# Side-chain swaps in a minibinder for a DUF3574 protein

The starting design is an 86-residue minibinder that lays two helices against its target, a DUF3574 domain-containing protein from Pseudomonadota. All structures and binding outcomes here are computed predictions, not measurements.

Target sequence: MPKHHLVQLLLPLFDGTGAAVPKAAFDDVRETLVARFGGLTAYSQSPARGLWKDEDRSTDEPVKDVIVVYEVMVEDLDPQWWAAYRQALAQSFGQKELVVRALGIQPL

Starting binder: NEMSEEDEEMMEYVKERMLENFERDMENADSPEEAKEKYEKVMEQAKAIFDLLAEEGGIDDSFYRILEELLESMERIYEEYLEKNQ

Modelled complex:
Amino acid sequence: MPKHHLVQLLLPLFDGTGAAVPKAAFDDVRETLVARFGGLTAYSQSPARGLWKDEDRSTDEPVKDVIVVYEVMVEDLDPQWWAAYRQALAQSFGQKELVVRALGIQPL
Amino acid sequence: NEMSEEDEEMMEYVKERMLENFERDMENADSPEEAKEKYEKVMEQAKAIFDLLAEEGGIDDSFYRILEELLESMERIYEEYLEKNQ
């Protein structure tokens, strides 16, 4: 039913070794999302906030305590494109897996 | 601003993480040349990360104070490294 989705990219500030992710990686994501979808909403999330910090990951993951969330609204979710992009993001952010969520929405 | 207070706690946490990493980098450097290279790279990374946080959360007096504390602390750690390796 929903033709619109809110896609959330959970981008960590620190990679799987604990090192800071270069700003260029975040800039590349911003540029890609703006070019493809016309814009994005961004906000940060920390351990003290809790709202976006449900534990989808096991307790043996070493680093996921500070993230930047990029959100885009998309029509007609393209699953092949997002699958490929998610893999590219995991490499850029030094993660085995990177969380990307798509929520069906009704624009009001 | 509630967003400012939560952002301040996050920036303090990021500062602590980067300082811990940098202290380890200096302790584990294999040569003064490696230590210098890491110092210069980490100083640039700290500025870039705080630029990113400013774009997402905004800028106020706390932002500048925390960034300044981070840069000054890394500089002090590096100066101590240099004194030990004269």

On binder helix 1, M10 rests against the target's S44, S46 and V66. Binder Y13 and V14 also meet target V66, while R17 and M18 lie against target F14. Target D65 forms a hydrogen bond with Y13 and a salt bridge with R17, and binder N21 hydrogen-bonds to the backbone of target G18.

On binder helix 2, A48 and L52 touch the target's helical residues K23 and F26, respectively. Binder E55 pairs with target K23 and R30, and binder E56 also pairs with R30 while touching target A42.

Each variant is built on, and compared with, the best design so far, called the template.

## M3D

The M3D swap is predicted to be roughly neutral for binding. Neither methionine nor aspartate makes lasting contact with the target from this binder loop, which probably explains the indifference. Binder V14 gains a contact with target F14, but the template stays unchanged.

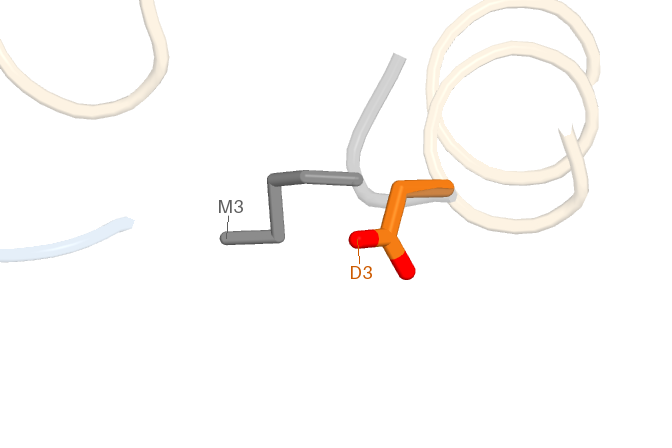
M3D, with the old binder laid onto the new pose, old side chain gray and new orange; target residues, blue in close-ups, are too distant to be drawn. The close-ups each come from a single predicted structure, whose polar contacts are dashed; the discussion ignores those that don't recur across predictions.

## Y13G

With Y13G in place, the target is predicted to be engaged less well than by the template. The tyrosine on helix 1 covers target D65 and V66 and hydrogen-bonds to D65, whereas the glycine variant cannot be placed reliably. Glycine removes that covering surface and tends to loosen helices, and either could contribute. Y13 stays.

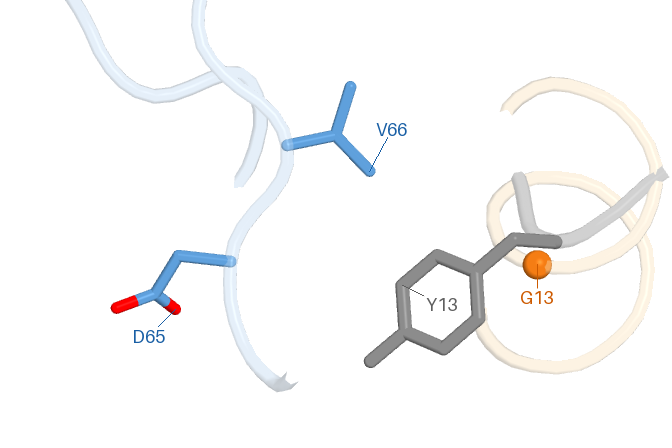
Y13G beside target D65 and V66.

## E56V

As a variant of the template, E56V is a stronger predicted binder. The glutamate on helix 2 pairs with target R30 and touches A42. Valine gives up the salt bridge but settles against the target's strand residues A42, Y43, S44 and V68, and binder L52 now reaches V68 too. A compact nonpolar group seems to suit this surface better than a charge. E56V enters the template.

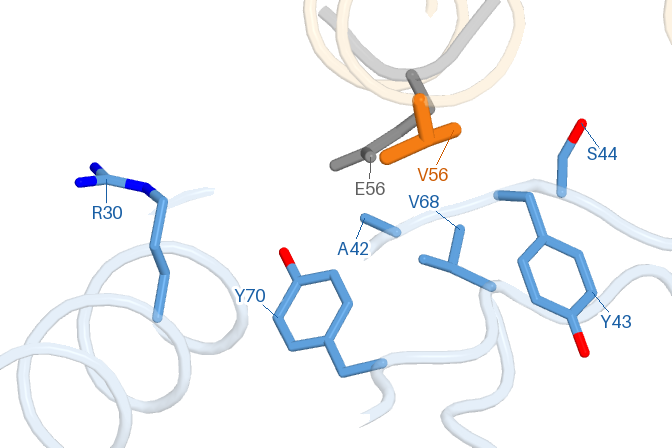
E56V with target R30, A42, Y43, S44, V68 and Y70.

## L52R

Benchmarked against the template, the L52R variant ranks far lower for predicted binding. Leucine sits among target F26, V68 and K23, while arginine yields no dependable model of the complex. The likely trouble is a positive charge forced into a largely nonpolar site next to a lysine. The swap is dropped.

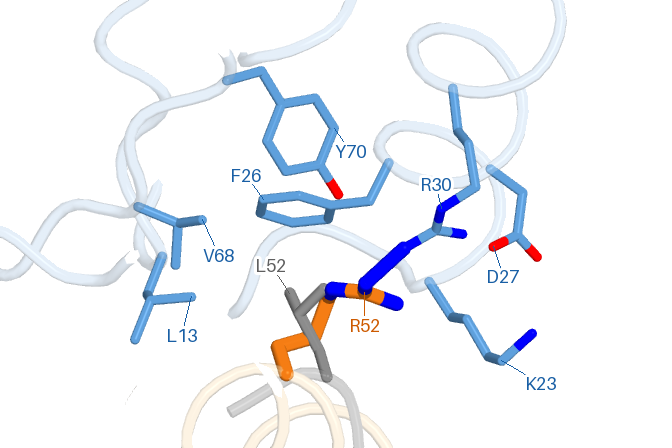
L52R among target L13, K23, F26, D27, R30, V68 and Y70.

## M18Q

Against the target, the M18Q variant is predicted to perform far worse than the template. Methionine on helix 1 leans on target F14, and with glutamine the binder's placement becomes uncertain. The two side chains are similar in size, so polarity is the probable cause: an amide is a poor cover for an aromatic ring. The template keeps methionine.

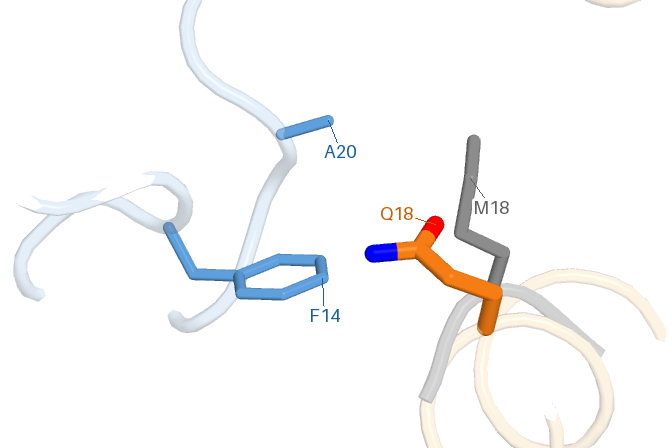
M18Q near target F14 and A20, with the variant laid onto the earlier design's pose.

## E16R

After E16R, the modelled complex holds about as well as before. Neither side chain at this helix 1 position keeps contact with the target, so the reversed charge apparently has little to act on. Binder V14 loses its contact with target V66 at no evident cost. The swap is not adopted.

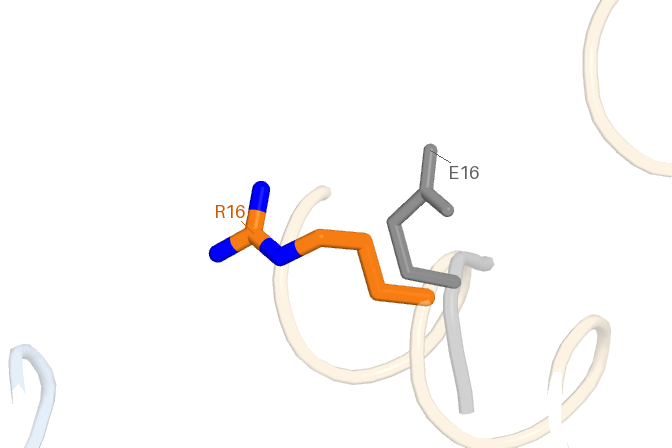
E16R, with no target residue close enough to be drawn.

## L52W

The predicted effect of L52W is unfavorable for binding. Tryptophan keeps leucine's contacts with target K23, F26 and V68 and adds Y70, so the contacts alone do not explain the decline. Together with the larger loss for arginine, the result suggests a site that prefers a nonpolar side chain of moderate size. L52 stays.

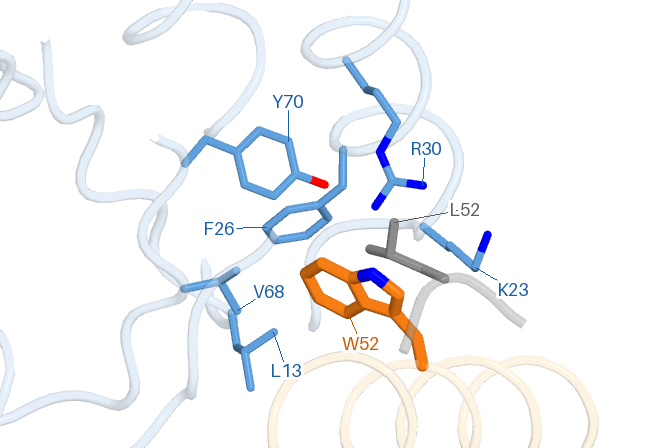
L52W among target L13, K23, F26, R30, V68 and Y70.

## Y13L

With Y13L, the modelled binder engages the target about as well as the template does. In this template, tyrosine touches target V66 and hydrogen-bonds to the backbone of target K64. Leucine loses the bond but lies against the target's P47, W52 and V66, while the binder's own L52 slips off target V68.

Since leucine serves where glycine does not, nonpolar bulk at position 13 may matter more than the hydroxyl. The template retains tyrosine.

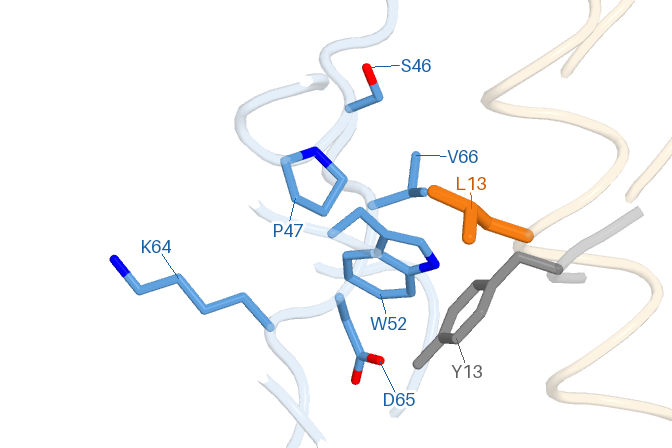
Y13L with target S46, P47, W52, K64, D65 and V66.

## M18F

The M18F variant is expected to bind more strongly than the template. Phenylalanine keeps methionine's contact with target F14 and extends to A20, and binder I49 gains a contact with target L13. A broad nonpolar ring plausibly covers this target loop more fully, which fits the poor result with glutamine. M18F joins E56V in the template.

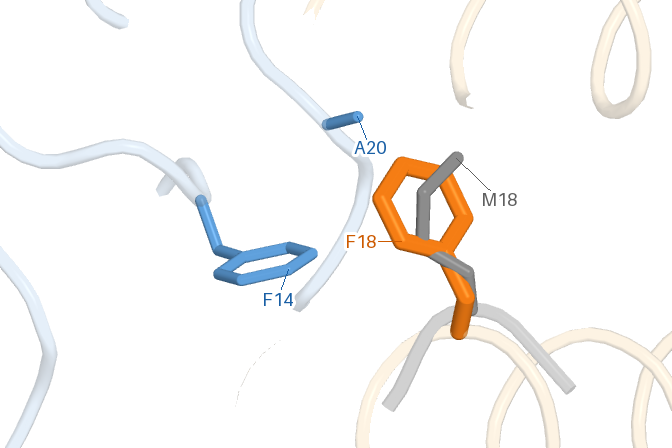
M18F against target F14 and A20.

## E16R on the F18 template

Set against the new template, E16R ranks about equally for predicted binding. Position 16 again has no persistent partner with either charge. Elsewhere, binder M10 and L53 gain contacts with target S46 and L13, while binder D51 and V56 lose theirs with target K23 and V68. The shuffle brings no clear benefit, and E16 stays.

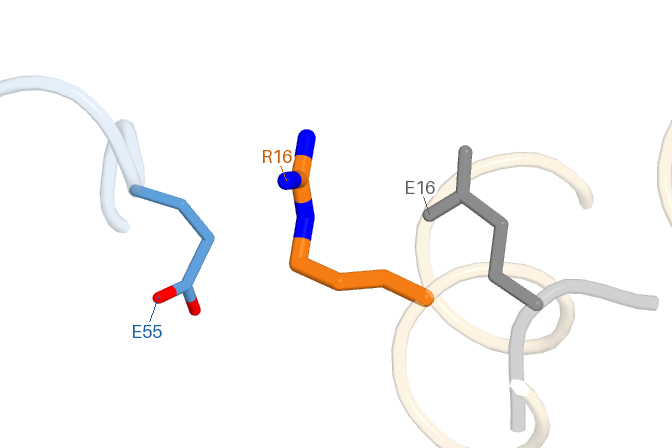
Binder swap E16R near the target's E55.

## E6F and F18R

The variant carrying E6F and F18R fares far worse than the template in predicted binding. On helix 1, E6 has no regular target contact, whereas F18 covers target F14 and A20. With both swaps, no trustworthy bound arrangement emerges. Arginine is the likelier culprit, given the result with polar glutamine at position 18, but the two effects are not separated. Neither swap is kept.

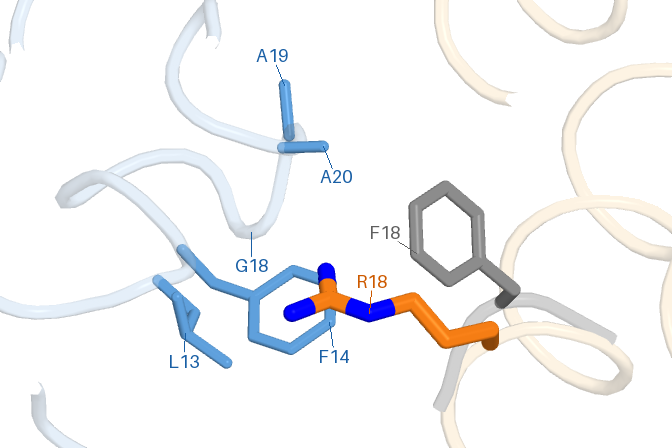
F18R near target L13, F14, G18, A19 and A20, with the variant laid onto the earlier design's pose.

## Y13W and E55P

Owing to Y13W and E55P together, the modelled complex weakens greatly. Tryptophan meets the target's F14, W52 and V66 but lacks tyrosine's hydrogen bonds to target D65 and the K64 backbone. Proline gives up the salt bridge from binder E55 to target K23 and may distort helix 2.

The binder shifts, with M10 reaching target W52 and L53 reaching target L13. Binder R17 loses its salt bridge to target D65, and binder D51 and L52 leave target K23. The blame cannot be divided between the swaps, and both are dropped.

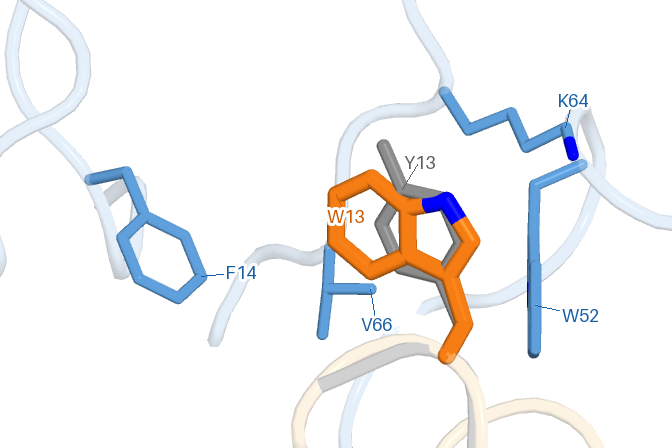
Y13W with target F14, W52, K64 and V66, the old binder laid onto the new pose.

## E55M

On its own, E55M is predicted to be highly unfavorable for binding. The binder's glutamate pairs with target K23, although it also lies near the like-charged target D27. Methionine finds no lasting partner, and binder D51 and L52 lose K23 as well. The acid may help hold this stretch of helix 2 against the target, and it stays.

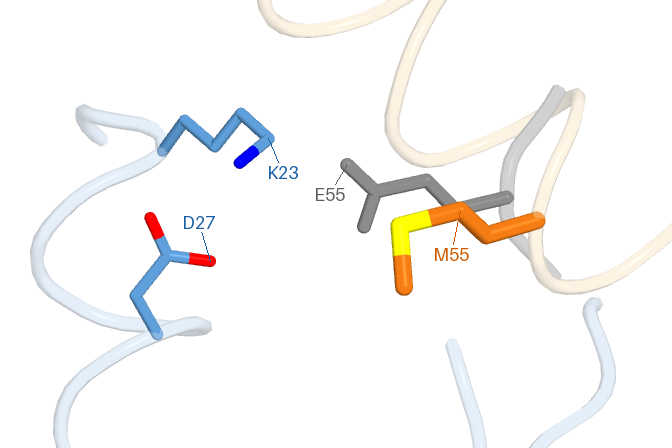
E55M near target K23 and D27.

## A48F

With A48F in place, predicted engagement of the target is poorer than the template's. Alanine on helix 2 touches target K23, and phenylalanine touches both K23 and F26. Binder V14 also gains target F14, but binder D51 and L52 lose K23, and Y13 loses its hydrogen bond to target D65. The ring may crowd its neighbors out of position. A48 is retained.

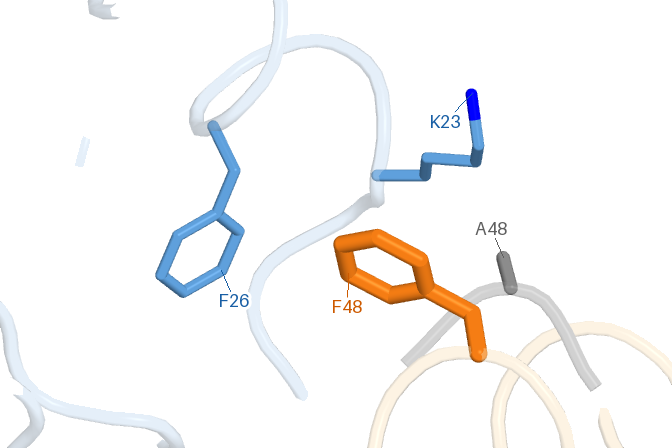
A48F against target K23 and F26.

## E12A and G57N

Combining E12A and G57N makes a stronger predicted binder. Position 12 on helix 1 has no sustained target contact before or after. On helix 2, asparagine supplies a hydrogen bond to target S44 where glycine makes no steady contact.

Binder M10, V14 and N21 gain contacts with target S46, L13 and G18, respectively. The Y13 bond to target D65 and the D51 contact with target K23 disappear, and binder E55 moves away from target D27. The new bond is an appealing explanation, but both swaps could also stabilize their helices, and neither is tested alone. Both enter the template.

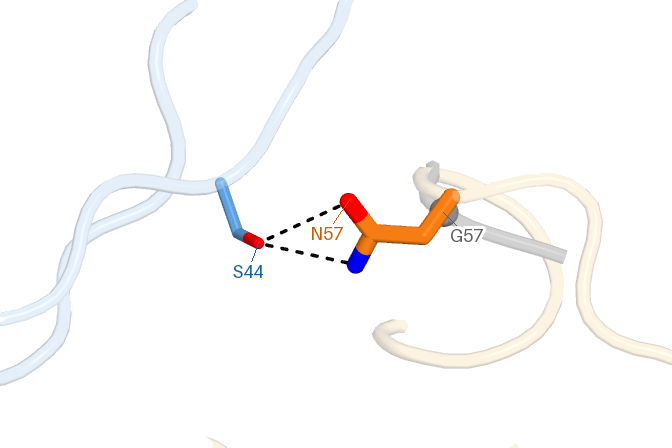
G57N beside target S44.

## L53V and E55K

Compared with the template, the variant with L53V and E55K ranks far lower for predicted binding. On helix 2, valine preserves leucine's contact with target L13. Binder E55 only grazes target K23 by now, and lysine has no stable partner. Binder M10 gains a contact with target S44, and N57 bonds to that residue's backbone.

These contacts do little to explain so large a loss. Lysine could repel target K23, or the shorter valine could fit less snugly. Both swaps are discarded.

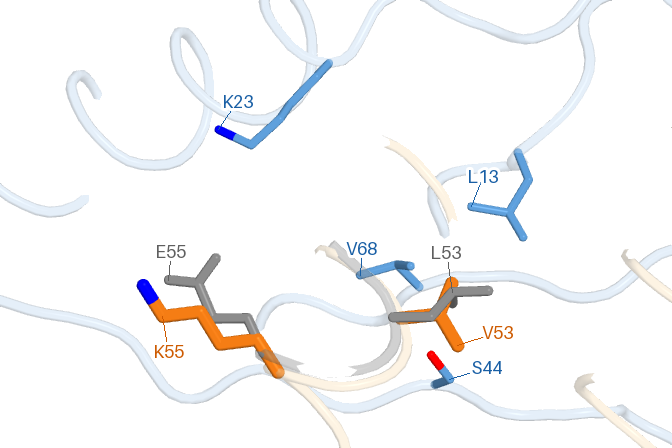
L53V and E55K with target L13, K23, S44 and V68.

## R17Q

The R17Q variant is predicted to bind less well than the template. Glutamine on helix 1 still lies against target F14 but cannot form arginine's salt bridge with target D65, which probably accounts for the decline. Binder M10 gains target S44, but V14 loses target L13, and binder E55 again approaches the like-charged D27. R17 stays.

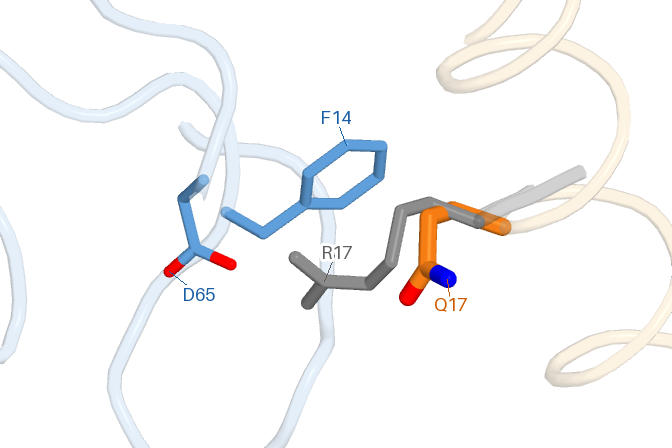
R17Q with target F14 and D65.

## The resulting design

The best design carries E12A, M18F, E56V and G57N. It ranks far above the start for predicted binding, and its interface is modelled with confidence.

Final binder: NEMSEEDEEMMAYVKERFLENFERDMENADSPEEAKEKYEKVMEQAKAIFDLLAEVNGIDDSFYRILEELLESMERIYEEYLEKNQ

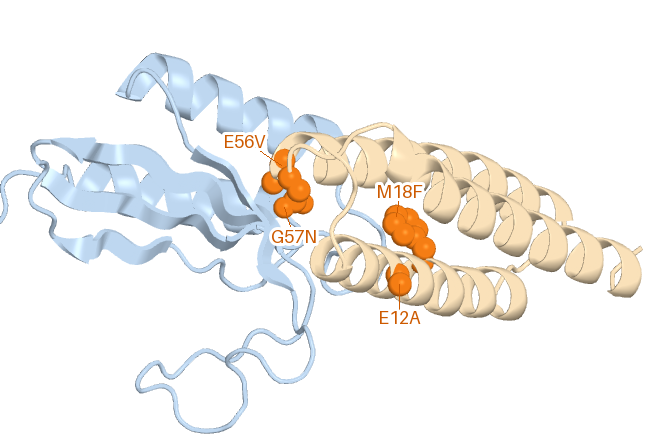
The whole final complex, with the target pale blue, the binder pale orange and side chains that differ from the start as orange spheres.

## What this target wants

Along binder helix 1, the predictions favor nonpolar cover for the target's loops. Position 18 does best with phenylalanine against target F14 and A20, and position 13 takes tyrosine or leucine over target V66, with binder M10 and V14 alongside. Arginine is favored at 17, where it pairs with target D65. In the final model, binder E9 also pairs with target R49, and N21 bonds to the target's G18 backbone, though neither is varied.

Along helix 2, the predictions favor a close fit over bulk: alanine at 48 by target K23, leucine at 52 against target K23 and F26, and valine at 56 on target A42 and Y43. Binder I49 and L53 cover target L13. Asparagine at 57 bonds to target S44, although its benefit is seen only together with E12A. Glutamate is worth keeping at 55, since every variant replacing it does far worse, even though its salt bridge does not last into the final model.

The predictions disfavor glycine at 13, a polar side chain at 18, arginine at 52, large rings at 48 or 52, and loss of the charge at 17. The swaps tried at binder positions 3 and 16, which make no steady target contact, change little.